Swaps in an antibody Fv against a Paenibacillus helix-turn-helix protein

Target, a helix-turn-helix domain-containing protein from Paenibacillus (possibly one domain of it): MQTDIGQPELQSLLLLMYRNFPDVVNIDQLCVMLGNISTKTAYKLLQAERIQHFKIGRIYKIPKIYIIEYLATVINGTSPSSFHTLPH

Starting Fv, heavy and light chains: VH: EVQLVESGGGLVQPGGSLRLSCAASGFFILFKRIHWVRQAPGKGLEWVASIHPYFSIGYYADSVKGRFTISADTSKNTAYLQMNSLRAEDTAVYYCARAKRLSVPGLGLDYWGQGTLVTVSS VL: DIQMTQSPSSLSASVGDRVTITCRASQSIKNYLAWYQQKPGKAPKLLIYSATTLQSGVPSRFSGSRSGTDFTLTISSLQPEDFATYYCQQSGGFFGGELTFGQGTKVEIK

The two are predicted to dock like this:
């Protein structure tokens, strides 16, 4: 039974996976972390406030820990049995 | 199961100090914002402080700035509130509570401890 | 800094009544508002978050709404266990690090 989104084990695993990224990333790094998505898609996520961030001038700055929280919610919200039978 | 347990309350004279603890179980505090909220006898809820445990950044109500310090020891899964220069108006039950998520505001405080009483009296 | 004005401070009602409690923010806070119920001697219990979303395990007679900076908690048919004090709470500051509670609304039996 899942009592909380982003179970401690998943978020710790993701933090280890991304250990070589800095604690605050730019837009290009965010794209890589999310599986090489386009900058257009990344900007949409940020502008929709799906991933919390801040700006210095016009430059987006995204805390890595918030990207990990977002990924944990997406992974936990997408059940393999309800959407995909055999993902690769 | 998610639990928060406060400890360290007690009777203290004005000008004294206390350190409150908030021991968490069922989740890692590294991934959650922890808040302290107090309630004076017969009064409403007053937010006191919170910590972003990943960056070790504390936030404080104006009424406690300079006197209180919030901290976390992620290896012990425990948050702390160091209260210095205590005053009579600091007399309250102190609750610790967690935000549902670290990064998303407005999701509320979904788990609360049962509180610890701090009495500041001559 | 953001002021939260909660009204009324108290009300008397009978079982079965529809009860409405309002919080007004002094400026826009988006949907970053939560509602809590507190019974004497107990910790507060989260009812509503994100202005309108019902917390798991909370009865459906509780609902939240938003119109601009005005937020409303409604209890559609008051039950005996609903006599309590209710608080609104906004989240602000850098990444939601600072909170403000309304002064509370005591719901008493008529």
């Amino acid at each position: 039974m899942q009592t909380d989104i982003g179970q401690p084990e998943l978020q710790s695993l993701l933090l280890l996976m991304y250990r070589n990224f800095p604690d605050v990333v730019n837009i290009d790094q965010l794209c890589v972390m999310l599986g090489n998505i386009s900058t257009k898609t990344a900007y949409k996520l940020l502008q929709a406030e799906r991933i919390q961030h801040f700006k210095i001038g016009r430059i987006y700055k995204i805390p890595k820990i918030y990207i990990i929280e977002y990924l944990a919610t997406v992974i936990n919200g997408t059940s393999p049995s309800s959407f995909h039978t055999l993902p690769h | 199961e998610v639990q928060l347990v406060e400890s360290g309350g007690g009777l203290v004279q004005p000008g004294g100090s206390l350190r409150l603890s908030c021991a968490a179980s069922g989740f890692f505090i590294l991934f959650k914002r922890i808040h302290w909220v107090r309630q004076a006898p017969g009064k409403g809820l007053e937010w006191v402080a919170s910590i972003h445990p990943y960056f070790s950044i504390g936030y404080y109500a104006d009424s406690v700035k300079g006197r209180f310090t919030i901290s976390a020891d992620t290896s012990k899964n425990t948050a702390y509130l160091q209260m210095n220069s205590l005053r009579a108006e600091d007399t309250a039950v102190y609750y610790c509570a967690r935000a549902k998520r670290l990064s998303v505001p407005g999701l509320g405080l979904d788990y609360w401890g049962q509180g610890t009483l701090v009495t500041v009296s001559s | 800094d953001i002021q939260m004005t909660q009204s009324p401070s108290s009300l008397s009602a009978s079982v079965g009544d529809r009860v409405t409690i309002t919080c007004r923010a002094s400026q826009s806070i988006k949907n970053y508002l939560a509602w809590y119920q507190q019974k004497p001697g107990k910790a507060p219990k989260l009812l509503i978050y994100s202005a309108t979303t019902l917390q798991s395990g909370v009865p459906s007679r509780f609902s939240g709404s938003r119109s601009g900076t005005d937020f409303t908690l409604t209890i559609s048919s008051l039950q005996p266990e609903d006599f309590a004090t209710y608080y609104c709470q906004q989240s602000g500051g850098f990444f939601g690090g600072e909170l403000t509670f309304g002064q509370g609304t005591k719901v008493e039996i008529k």

The site spanned target helix residues P8, Q11, S12, L15, K64, I65, Y66, I68 and E69, strand residue P63, and loop residues D23, V24 and Q52. Numbering ran sequentially along each chain, with no antibody scheme, and residues not labelled heavy or light belong to the target. All structures and binding effects came from computation, not experiment. Each mutant was built on and compared with the best design so far, the incumbent.

The first mutant combined heavy F28W and F31W in CDR-H1, where heavy F28 had rested on P8 and heavy F31 on Q11, S12 and I65. Predicted affinity fell. The model could not place the mutant reliably. Tryptophan's larger ring may have crowded this helical surface, though neither swap was tested alone.

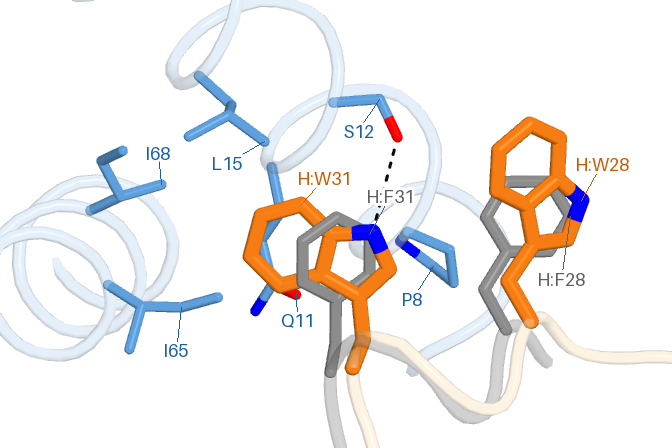
Heavy F28W and F31W near target P8, Q11, S12 and I65, with old side chains gray, new ones orange and target residues blue. Only one of the repeated predictions is pictured each time, with dashes for its possible hydrogen bonds; the text goes by what most predictions agree on, which may be fewer bonds.

Next came heavy F31N with two CDR-H3 swaps, heavy R101K and S103G. Besides the heavy F31 contacts, this involved heavy R101, which lay against E69 and T73, and heavy S103, which touched Q52 and Y66 and hydrogen-bonded to E69. The modelled interface deteriorated, and no dependable pose emerged. Losing an aromatic ring or the serine hydroxyl could each have contributed.

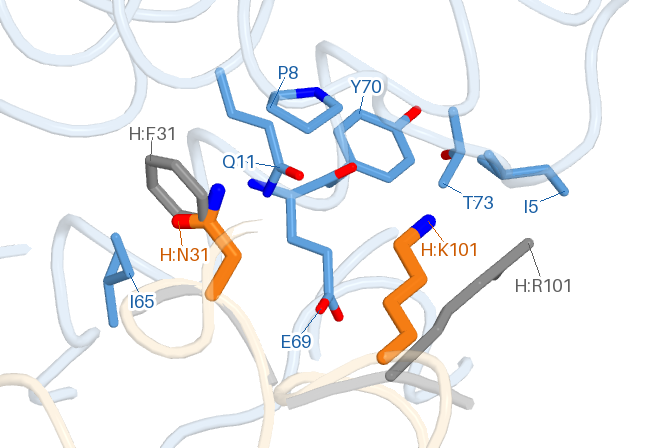
Heavy F31N and R101K, overlaid on the earlier pose, near target Q11, I65, E69 and T73.

Heavy F28I and V104I were tried with light F94I. Heavy F28 had sat on P8, heavy V104 had grazed E69, and light F94 had leaned on target F54. By the model, this mutant was more likely to bind, and it became the incumbent with all three swaps. Heavy I28 stayed on P8, heavy I104 brushed Q52, and light I94 had no consistent partner. The pose shifted, so that heavy L30 gained L15 and I65 and heavy F31 gained I68. Heavy R101 left T73, light F95 left Q52, and the salt bridge from light K30 to E49 disappeared. Better hydrophobic packing by CDR-H1 perhaps outweighed those losses, but no single swap could be credited.

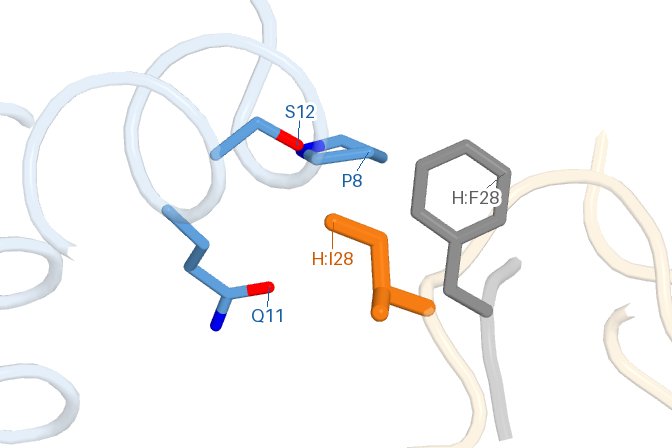
Heavy F28I beside target P8, Q11 and S12.

Heavy R101K was then made alone, at an arginine that now packed against E69. Predicted affinity rose, and the lysine was carried forward. It touched E69 as the arginine had, so the contacts did not explain the gain. Its slimmer, still positive side chain may simply have fitted better beside the glutamate. The result suggested that heavy F31N or S103G had caused the earlier triple mutant's decline, although the background had since changed.

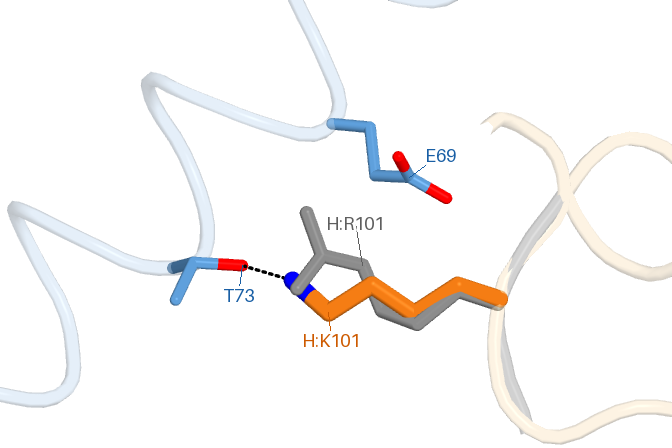
Heavy R101K beside target E69 and T73.

Heavy R33M replaced a CDR-H1 arginine that only skimmed Y66. The model rated this mutant less likely to bind. The methionine made no lasting target contact, while light F95 gained one with Y66. The contacts gave little explanation; the arginine may have helped through its charge or by supporting nearby loops.

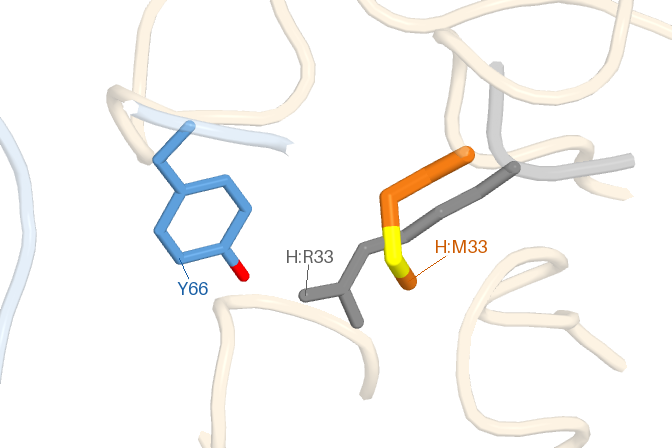
Heavy R33M beside target Y66.

In CDR-H2, heavy Y54V altered a tyrosine that hydrogen-bonded to D23 and lay against D23 and I65. Predicted affinity fell sharply, and the complex had no reliable arrangement. Valine is short and cannot donate a side-chain hydrogen bond, so it probably could not serve both the aspartate and the isoleucine as tyrosine had.

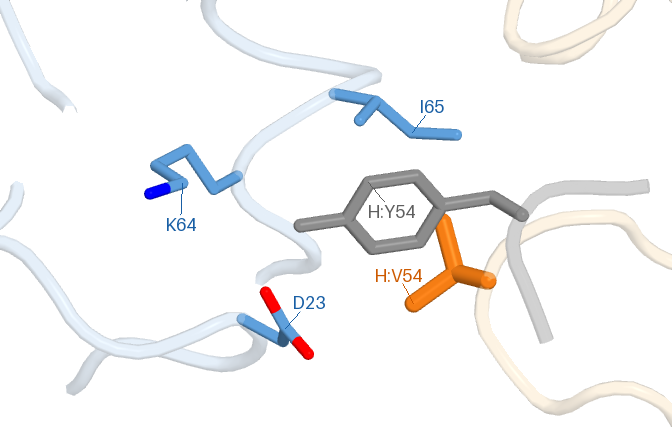
Heavy Y54V near target D23, K64 and I65.

Heavy L102T and S103G changed neighbours in CDR-H3. The leucine had covered I65 and Y66 and made a backbone hydrogen bond to E69, while the serine had touched Q52 and Y66 and also bonded to E69. The modelled interface deteriorated badly, leaving the pose uncertain. Threonine offers less hydrophobic surface, and glycine removes a hydroxyl and loosens the backbone; either might have unsettled the loop.

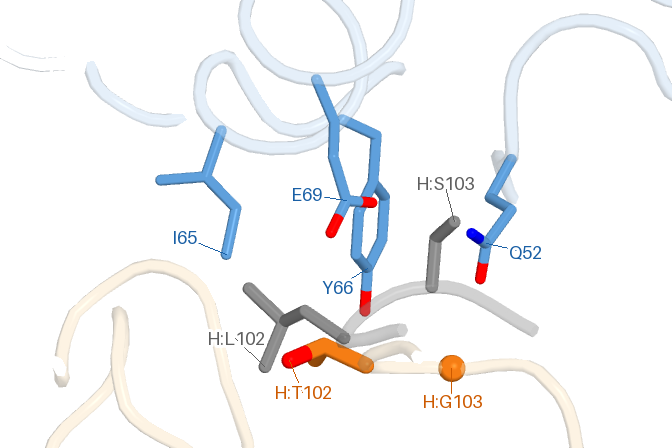
Heavy L102T and S103G near target Q52, I65, Y66 and E69.

Another mutant carried heavy F27L, R33T and Y54R. Heavy F27 had made glancing contact with P8, as had heavy R33 with Y66, while heavy Y54 held D23 and I65. By the model it was far less likely to bind, and it could not be docked with confidence. Arginine could in principle pair with D23, but it lacks tyrosine's ring and would sit near the positive K64. The other swaps may have shared the blame.

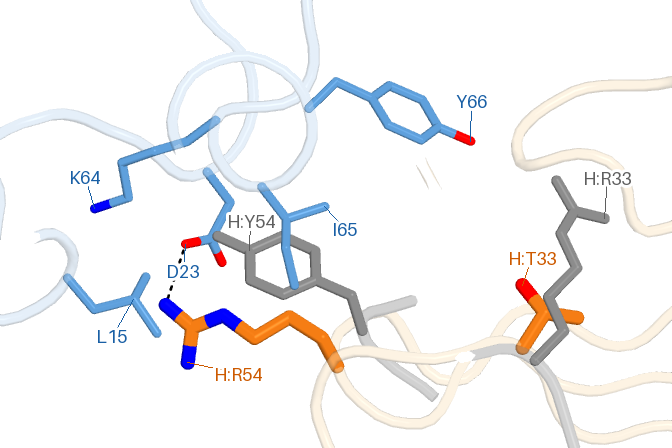
Heavy Y54R and R33T near target D23, K64, I65 and Y66.

Heavy Y54M, made alone, put a long, flexible side chain in place of the same tyrosine on D23 and I65. Predicted affinity dropped steeply, with no trustworthy pose. Taken with the valine result, this implied that hydrophobic bulk was insufficient and that the ring, the hydroxyl or both were needed.

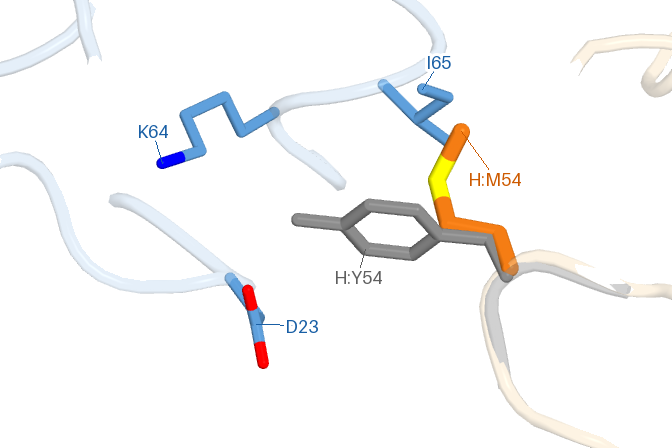
Heavy Y54M, overlaid on the earlier pose, near target D23, K64 and I65.

Heavy F31R was paired with L102M. The phenylalanine had nestled among Q11, L15, I65 and I68, and the leucine had lain on I65 and Y66 with its backbone bonded to E69. A large deterioration of the modelled interface followed, and the placement was unresolved. A charge in that mostly hydrophobic patch seemed the likelier cause, though methionine's contribution was not separated.

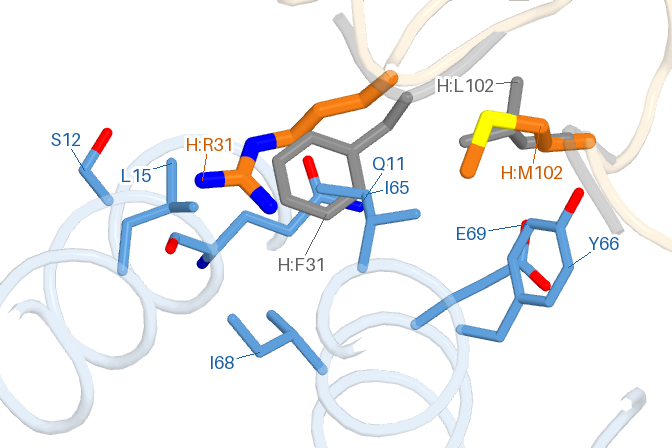
Heavy F31R and L102M, overlaid on the earlier pose, near target L15, I65, Y66 and I68.

Heavy K32Y in CDR-H1 and light S56G in CDR-L2 changed residues that had no regular contact with the target. The modelled interface improved, and both swaps entered the incumbent. Heavy Y32 just reached Q11, light G56 remained out of contact, and heavy S103 regained a backbone hydrogen bond to E69 that it had made in the starting design. The benefit may have come indirectly, through loop positioning, and could not be assigned to either swap.

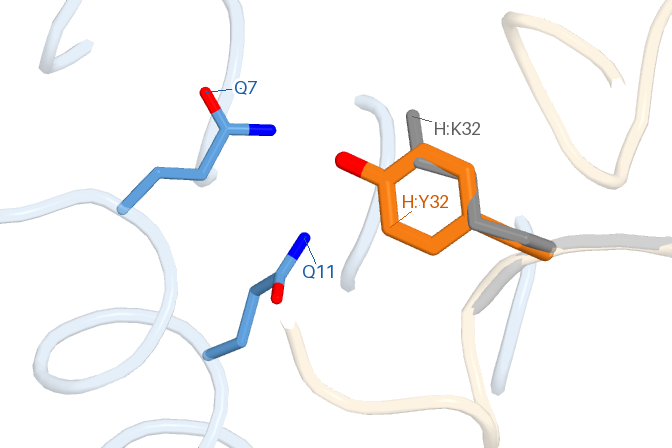
Heavy K32Y beside target Q7 and Q11.

Heavy I28V, F55W and S103K came together. Heavy I28 had rested on P8, heavy F55 on V24 and P63, and heavy S103 on Q52 and Y66 while bonding to E69. This mutant was much less likely to bind, by the model, which found no convincing pose. Although lysine complements a glutamate in charge, it may have been too long for the serine's place, and tryptophan may also have crowded its site.

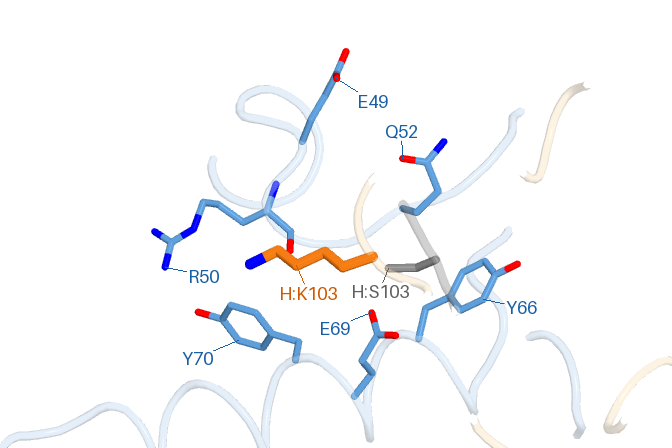
Heavy S103K, overlaid on the earlier pose, near target Q52, Y66 and E69.

Heavy G26V, Y54W and S103F enlarged the glycine at the edge of P8, the tyrosine on D23 and I65, and the serine bonded to E69. Predicted affinity plunged, and no pose was credible. Tryptophan kept aromatic character but moved the hydrogen-bond donor, while phenylalanine traded a hydroxyl for bulk. Any of the three swaps could have disturbed the fit.

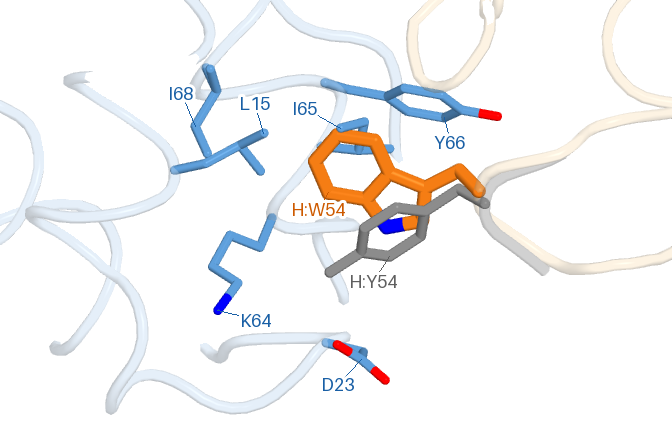
Heavy Y54W, overlaid on the earlier pose, near target D23, K64 and I65.

Heavy L30Y, K101R and L107A followed. Heavy L30 had packed against L15 and I65 and heavy K101 against E69, whereas heavy L107 had no stable target contact. The modelled interface deteriorated severely, and the pose became indeterminate. Restoring arginine undid an earlier gain, but earlier designs had docked with it, so the bulkier heavy Y30 or lost loop support from heavy L107 probably contributed.

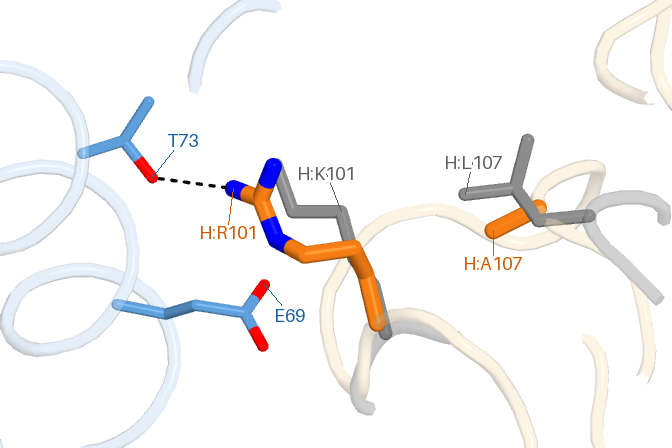
Heavy K101R and L107A, shown with target E69 and T73.

Heavy F31H and L102N replaced the phenylalanine on Q11, L15, I65 and I68 and the leucine on I65 and Y66. The model judged binding far less likely and gave no secure placement. Both swaps put polar groups next to I65, which plausibly weakened the hydrophobic centre of the interface.

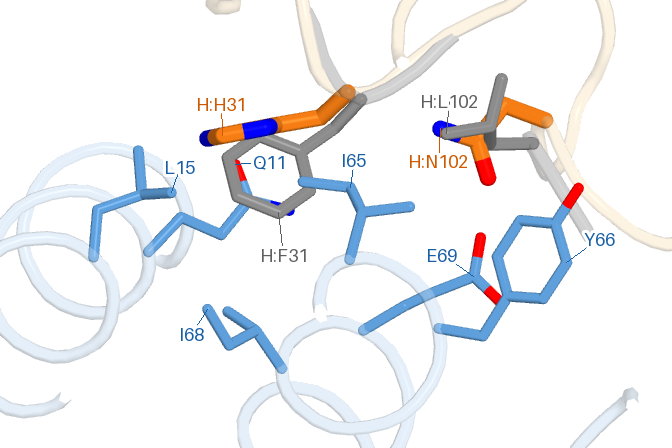
Heavy F31H and L102N, overlaid on the earlier pose, near target L15, I65, Y66 and I68.

The best design overall carried heavy F28I, K32Y, R101K and V104I with light S56G and F94I. Its modelled interface was confident and much improved over the start.

Final sequence: VH: EVQLVESGGGLVQPGGSLRLSCAASGFIILFYRIHWVRQAPGKGLEWVASIHPYFSIGYYADSVKGRFTISADTSKNTAYLQMNSLRAEDTAVYYCARAKKLSIPGLGLDYWGQGTLVTVSS VL: DIQMTQSPSSLSASVGDRVTITCRASQSIKNYLAWYQQKPGKAPKLLIYSATTLQGGVPSRFSGSRSGTDFTLTISSLQPEDFATYYCQQSGGIFGGELTFGQGTKVEIK

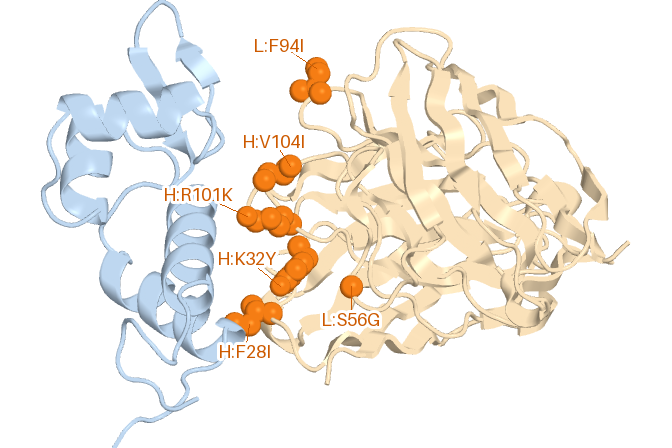
The final complex, with the target pale blue, the binder pale orange and side chains that differ from the start as orange spheres.

The predictions favored a heavy-chain interface centred on target I65 and Y66. Hydrophobic heavy L30, F31 and L102 covered the patch formed by L15, I65, Y66 and I68, flanked by heavy I28 on P8 and heavy F55 on V24 and P63. Hydrogen bonds ran from heavy Y54 to D23, from heavy H52 (never varied) to Y66, and from the heavy L102 backbone and small, polar heavy S103 to E69. Single swaps gave the clearest preferences: tyrosine at heavy 54, lysine over arginine at heavy 101, and arginine over methionine at heavy 33. Less certainly, since the evidence came from combined swaps, the predictions argued against polar or charged residues at heavy 31, any replacement tried at heavy 102 or 103, and larger rings at heavy 28, 30, 31 and 55.